Engineer: The target is Co-chaperone DjlA N-terminal domain-containing protein: MIQSLQRKLQDMMAPGEAPEKAEPTLALATAVLLFEVARADYRLEEAEEVRLGEILAERFDLPEGEVAALVRRARGETETAVDHHRFVRQVRDGCDYRERCELVRLMWSLALSDGHKDALEEHRIRRLAELLHVSHGDFIRAKLSEEGERSG

The starting minibinder is: SNFMKTIKWEVDEIIFIVRFVSKKYVEFAVRNKESGIVKALQMPKKDALKFLNGDKVNYPSFKKTFGGSLSEEEMKLLIKIFAELAKKLLQ

This is the structural model for those sequences.
Amino acid sequence: MIQSLQRKLQDMMAPGEAPEKAEPTLALATAVLLFEVARADYRLEEAEEVRLGEILAERFDLPEGEVAALVRRARGETETAVDHHRFVRQVRDGCDYRERCELVRLMWSLALSDGHKDALEEHRIRRLAELLHVSHGDFIRAKLSEEGERSG
Amino acid sequence: SNFMKTIKWEVDEIIFIVRFVSKKYVEFAVRNKESGIVKALQMPKKDALKFLNGDKVNYPSFKKTFGGSLSEEEMKLLIKIFAELAKKLLQ
């Protein structure tokens, strides 16, 4: 029984299997939103990619290989997704207010990781914070906190 | 911020996983070790406990996520595996 179960599960997750249309995991939704903060062409600077991986590994207790796969999946979703609403919804429904505030802080940490301030990244973070129902005051506190840590 | 707790059980090329992904949600997941591909279902903690104790409300979602070619007996075994892992996660 266990061998049959294990074999069938292994076959359902073979490399050639198409990804599902099921609701995204919280980890995938978080990764997509963080990636969306990055540059408009959805390319990450080396520092941003390292920081994104660190954020995901710590937030979700993920091994390195799973983080790498998650980042690849998130990049694909941000390049091809027609409906980003499902990722916002998953975070909004799956995280309490403090967890959503923390995500906004992590968005700032990612945006500042290469040492370059980008007005487009700030605009994207502000819009995402609004969609996540994070107050403008907490959005600003997150920005100032991360700018202070970087300059220190 | 909170540490997320994870309990895993590896059997050959499959890793069975139960973990907290937020204060509200538990995730049941299976990962193919070789490919890295994951199938996962998340539900609120209260619903997860009911599901693992036999409540049928979330069974359609569970079957959609993991069912495929699994027999009903294999589905029951998978739920039992997740239940044992969840017991360790909640300690």

Analyst: All structures and binding changes here are computed predictions, not measurements.

Engineer: Binder Leu78, in helix 3, packs on target Leu5. Does Leu78Met make a better or worse binder?

Analyst: A better one, as predicted. Met78 keeps target Leu5 and adds Leu9, probably because its longer, flexible side chain reaches further along that hydrophobic helix face. This becomes the template.

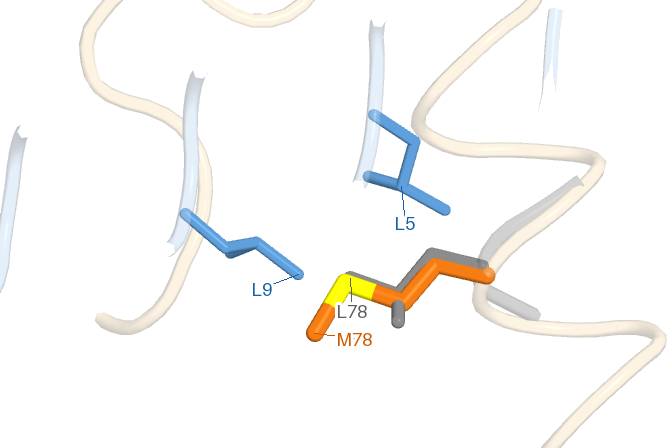
Leu78Met beside target Leu5 and Leu9, with the old side chain gray, the new one orange and target residues blue. These views use one predicted model apiece and draw its polar contacts as dashes; a bond that most other predictions lack is treated as absent in the text.

Engineer: In binder helix 3, Glu74 touches target Met1 and Leu5, hydrogen-bonds to Ser4 and salt-bridges Lys8; Leu77 touches Met1, Ile2 and Leu5. Binder Lys63 has no steady contact. True or false: Lys63Asp + Glu74Asp + Leu77Glu boosts affinity.

Analyst: False; predicted affinity drops. Asp74 keeps only target Lys8, Glu77 loses Ile2, and binder Ser69 and Glu73 lose contacts too. Shorter reach and a charge among hydrophobic residues may both contribute.

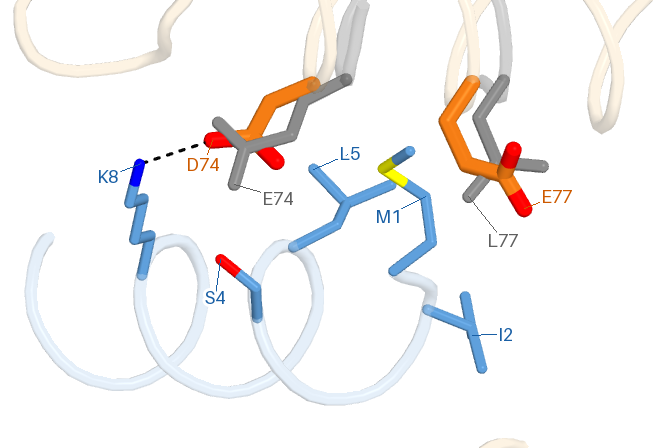
Glu74Asp + Leu77Glu with target Met1, Ile2, Ser4, Leu5 and Lys8.

Engineer: Binder loop residue Lys23 salt-bridges target Asp96 and meets Glu99 through packing and a backbone hydrogen bond. Say we introduce Lys23Glu: gain, loss or no change?

Analyst: A large predicted loss. Glu23 pairs with target Arg98 but gives up Asp96 and sits near the like-charged Glu99. Repulsion likely outweighs the new pairing.

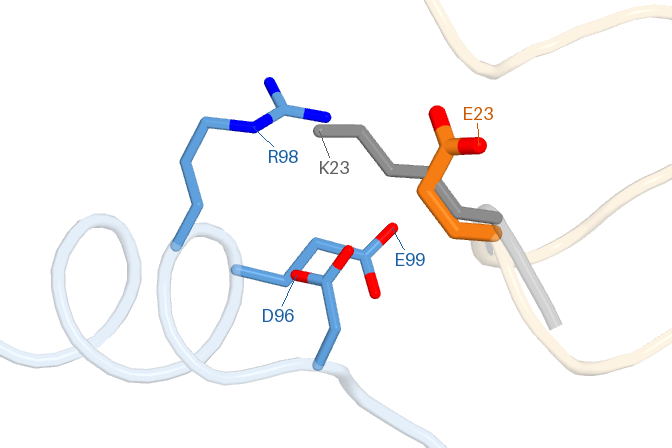
Lys23Glu with target Asp96, Arg98 and Glu99.

Engineer: Binder Thr6 hydrogen-bonds to target Asp61, binder Tyr25 rests on target Gly94, and binder Glu74 holds the target's first helix. Would Thr6His + Tyr25Asn + Glu74Trp destabilise the complex?

Analyst: Yes, severely, in the prediction, which finds no reliable binding arrangement. Tryptophan cannot replace the salt bridge to target Lys8, though any of the three could be responsible.

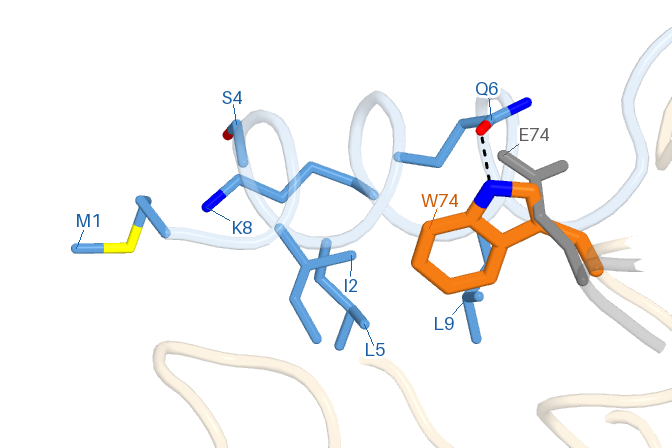
Glu74Trp with target Met1, Ser4, Leu5 and Lys8.

Engineer: Binder Thr6, in strand 1, still bonds to target Asp61, and binder Leu77 covers target Met1, Ile2 and Leu5. Is Thr6Ala + Leu77His better or worse?

Analyst: Predicted to be worse. Ala6 makes no lasting contact, and both His77 and binder Glu74 lose target Leu5. Polar histidine may suit that patch poorly, but its effect isn't isolated.

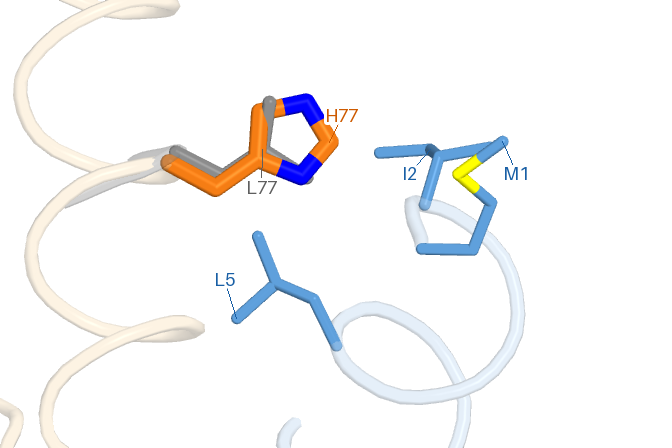
Leu77His with target Met1, Ile2 and Leu5.

Engineer: Binder Glu13 touches target Gln10, binder Arg19 salt-bridges target Glu66, and binder Val30 packs on target Leu9 and Met13. True or false: Glu13Ala + Arg19Glu + Val30Ala raises affinity.

Analyst: False; predicted affinity falls sharply, and the binder's placement becomes uncertain. Glu19 would face another acid, while the alanines offer less packing surface.

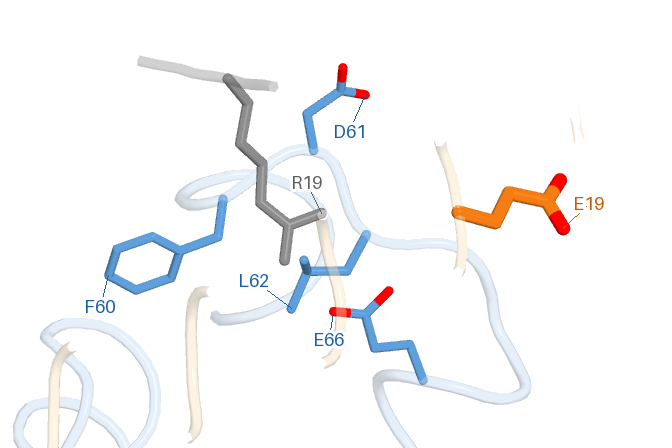
Arg19Glu, laid onto the earlier design's pose, with target Phe60, Asp61, Leu62 and Glu66.

Engineer: Binder Ile14, in strand 2, packs on target Gln6, Leu9 and Gln10. Binder loop residue Val21 touches target Leu26 and Phe60, with a backbone bond to Arg59. Gain or loss from Ile14Trp + Val21Gly?

Analyst: A heavy predicted loss, with no dependable docking. Tryptophan may crowd the target helix, and glycine removes a hydrophobic side chain while loosening the loop.

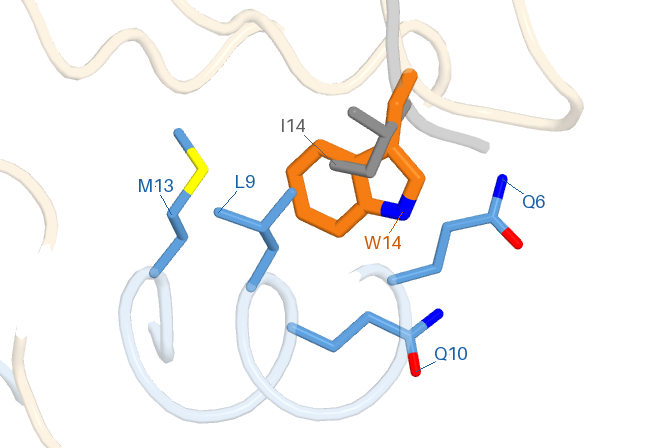
Ile14Trp with target Gln6, Leu9, Gln10 and Met13.

Engineer: Binder Leu70 lies against target Leu5, Lys8 and Met12, on the helix that binder Ile14 touches. Would Ile14Tyr + Leu70Val destabilise the complex?

Analyst: Yes, greatly, by prediction; no convincing complex forms. This again suggests limited room for a ring at binder position 14, although valine's shorter reach could also explain it.

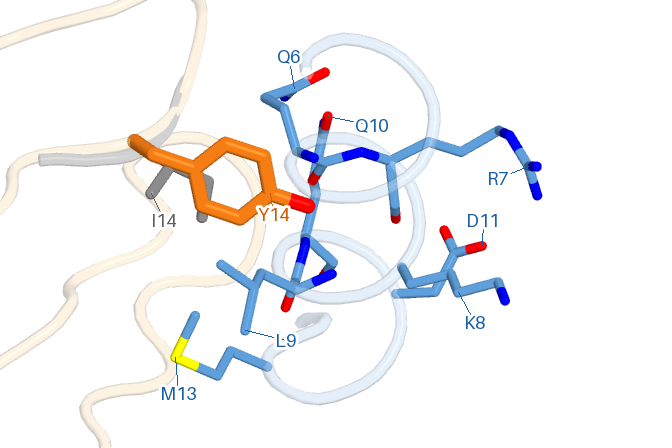
Ile14Tyr, laid onto the earlier design's pose, with target Gln6, Leu9, Gln10 and Met13.

Engineer: Binder Lys24 touches target Cys95 and Asp96. In binder strand 4, Val38 packs on target Glu66, while Lys39 touches Met13 and salt-bridges Glu20. Is Lys24Gly + Val38Lys + Lys39Glu better or worse?

Analyst: Far worse in the prediction, with no settled position. Lys38 might complement target Glu66, but Glu39 could repel Glu20, and Gly24 has no side chain to pack.

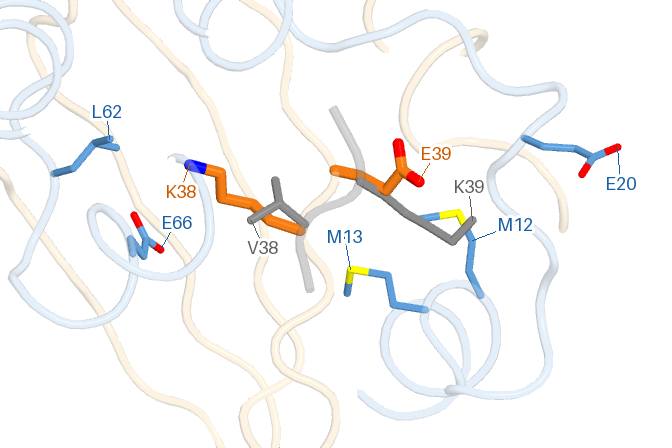
Val38Lys + Lys39Glu with target Met13, Glu20 and Glu66.

Engineer: Binder Tyr25, in strand 3, covers target Gly94. Binder loop residue Ser35 bonds to the backbone of target Met13 and touches Pro15. True or false: Tyr25Arg + Ser35Thr boosts affinity.

Analyst: False; predicted affinity plunges, and the docking is unreliable. Threonine keeps a hydroxyl, so losing the flat ring against glycine is a plausible cause, though not a separately tested one.

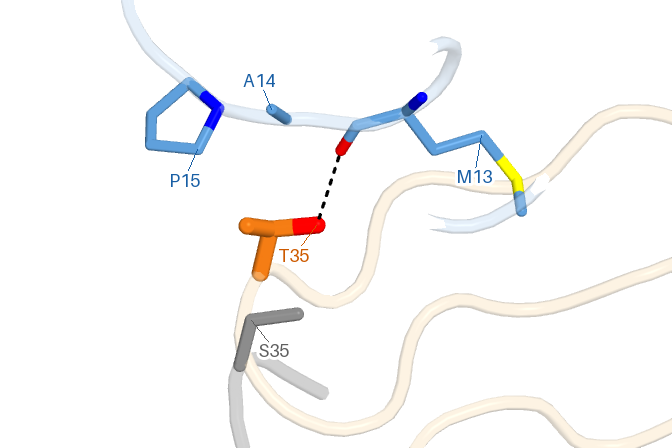
Ser35Thr with target Met13, Ala14 and Pro15.

Engineer: Binder Val30, in strand 3, sits on target Leu9 and Met13. Gain or loss from Val30Ile?

Analyst: A predicted loss. Ile30 keeps both partners and binder Leu70 gains target Leu9, but binder Asn32 loses its bond to the backbone of target Gln10. The extra carbon may shift the local fit.

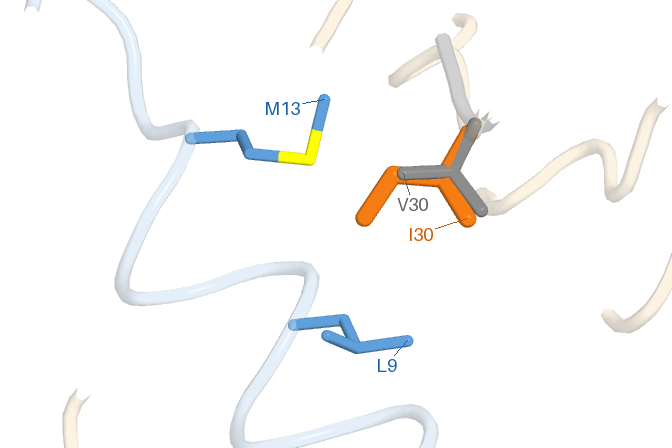
Val30Ile with target Leu9 and Met13.

Engineer: Binder loop residue Met4 packs on target Arg59; binder Glu84, in helix 3, has no steady contact. Would Met4Phe + Glu84Asp destabilise the complex?

Analyst: No, it is predicted to be much more stable, and this becomes the template. Phe4 only grazes target Arg59 and Asp61, and Asp84 stays off the interface. Binder Lys39 gains target Met12, while binder Thr6, Asn32 and Ser35 lose hydrogen bonds. These contacts don't explain the gain.

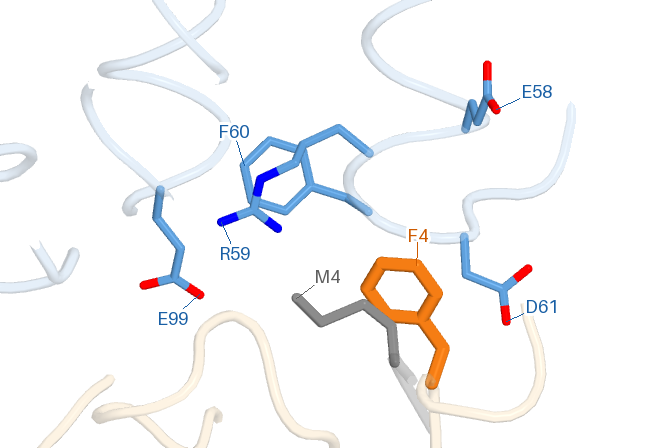
Met4Phe with target Arg59, Phe60 and Asp61.

Engineer: Binder Ser22 hydrogen-bonds to the backbone of target Gly94, the residue binder Tyr25 rests on. Is Ser22Asn + Tyr25Trp better or worse?

Analyst: Much worse, as modelled, with no trustworthy arrangement. Both side chains grow, which may crowd this close approach to the target backbone.

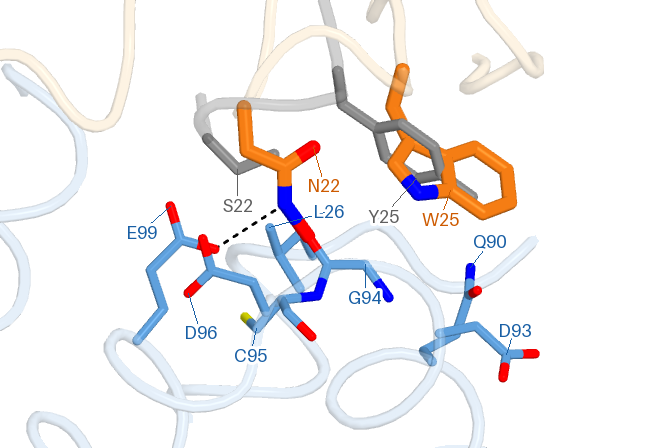
Ser22Asn + Tyr25Trp with target Asp93, Gly94 and Cys95.

Engineer: Binder Gln42, in strand 4, packs on target Thr25 and Leu26 and bonds to Gln90 and the Leu26 backbone. Binder Val30 touches target Leu9 and Met13; binder Lys8 has no steady contact. True or false: Lys8Glu + Val30Ile + Gln42Asp raises affinity.

Analyst: True, predicted affinity rises, making this the template. Asp42 keeps only target Thr25 and the backbone bond, Ile30 keeps its partners, and Glu8 makes no steady contact. Binder Tyr25 gains target Asp93, and binder Leu70 gains target Leu9. Val30Ile alone hurt earlier, so the other replacements or the changed template probably matter.

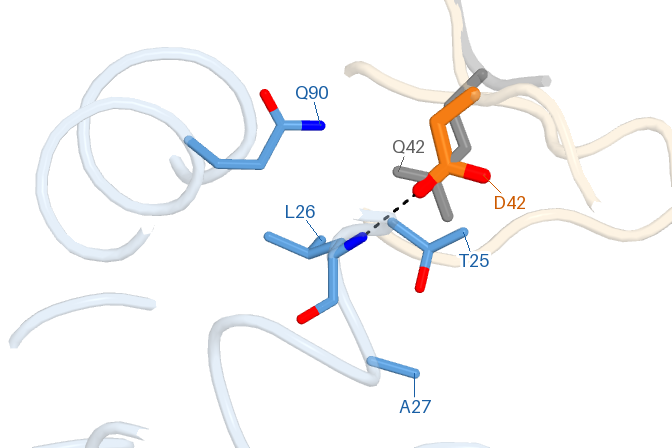
Gln42Asp with target Thr25, Leu26 and Gln90.

Engineer: Binder Phe4 now packs on target Arg59, binder Val21 on target Leu26 and Phe60, and binder Ile37 just brushes target Met13 and Ala69. Gain or loss from Phe4Pro + Val21Thr + Ile37Val?

Analyst: A large predicted loss, with no clear binding mode. Threonine would put a hydroxyl against hydrophobic residues and proline constrains the backbone, but the effects can't be separated.

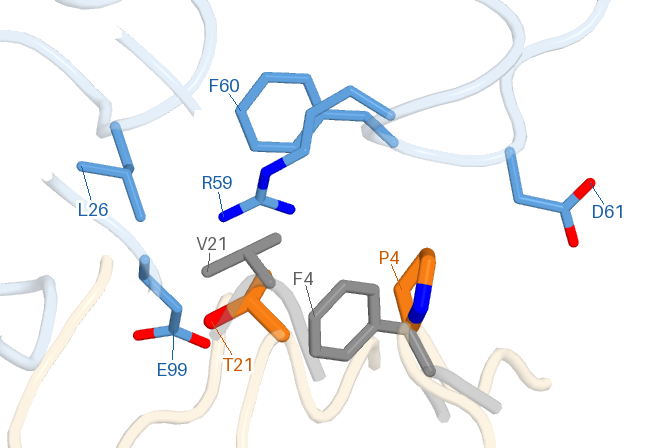
Phe4Pro + Val21Thr, laid onto the earlier design's pose, with target Leu26, Arg59 and Phe60.

Engineer: Binder Met78 packs on target Leu5 and Leu9. Would Met78Arg destabilise the complex?

Analyst: Yes, strongly; the prediction no longer places the binder reliably. Leucine and methionine both fit here, so burying a charge against the target's leucines is the likely cost.

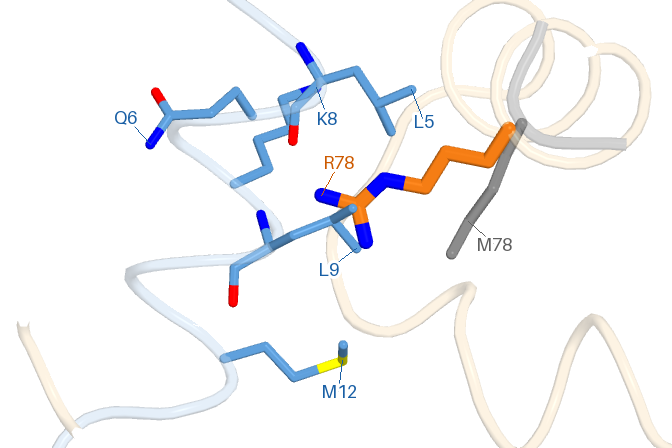
Met78Arg, laid onto the earlier design's pose, with target Leu5 and Leu9.

Engineer: Binder loop residue Ser22 bonds to the backbone of target Gly94. Is Ser22Ala better or worse?

Analyst: Far worse, by prediction, with no stable placement. Alanine removes only the hydroxyl, suggesting that this hydrogen bond anchors the loop.

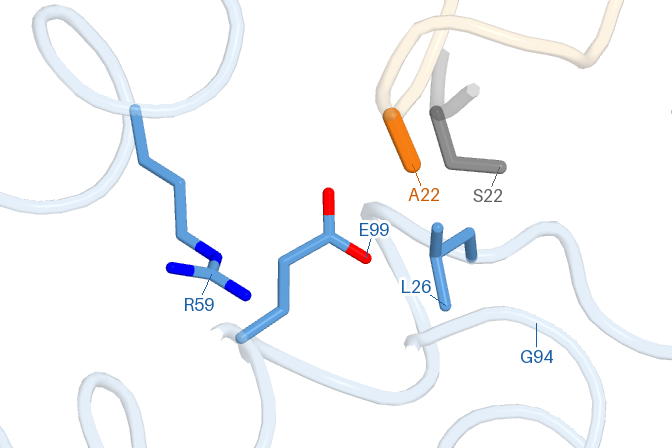
Ser22Ala with target Leu26, Arg59, Gly94 and Glu99.

Engineer: Which design is best overall?

Analyst: The one carrying Met4Phe + Lys8Glu + Val30Ile + Gln42Asp + Leu78Met + Glu84Asp, predicted to bind far better than the start: SNFFKTIEWEVDEIIFIVRFVSKKYVEFAIRNKESGIVKALDMPKKDALKFLNGDKVNYPSFKKTFGGSLSEEEMKLMIKIFADLAKKLLQ

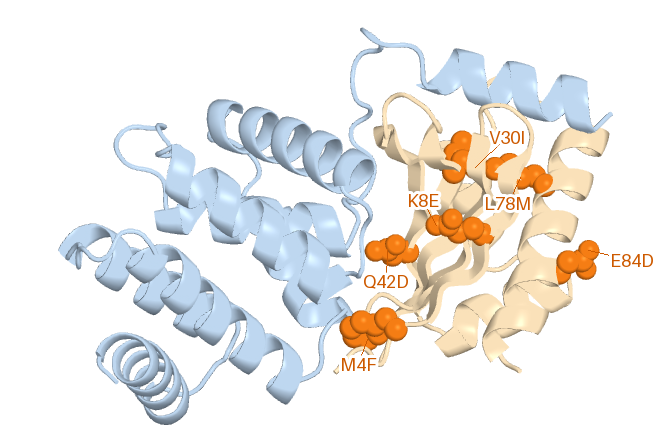
The final complex, with the target pale blue, the binder pale orange and side chains that differ from the start as orange spheres.

Engineer: What does this target want from a binder?

Analyst: The predictions favor hydrophobic cover for the target's first helix, especially Leu5 and Leu9, from binder Ile14, Ile30, Leu70, Leu77 and Met78, with binder Glu74 pairing with target Lys8. They also favor binder Ser22's hydroxyl at target Gly94 and Lys23 near the acidic Asp96 and Glu99. Single replacements support positions 22, 23 and 78 most directly.

Combined replacements suggest keeping binder Val21 against target Leu26 and Phe60, binder Tyr25 over target Gly94, and binder Arg19 opposite target Glu66. Avoid charge at binder position 78, an acid at 23, losing the hydroxyl at 22 and, less certainly, large rings at 14.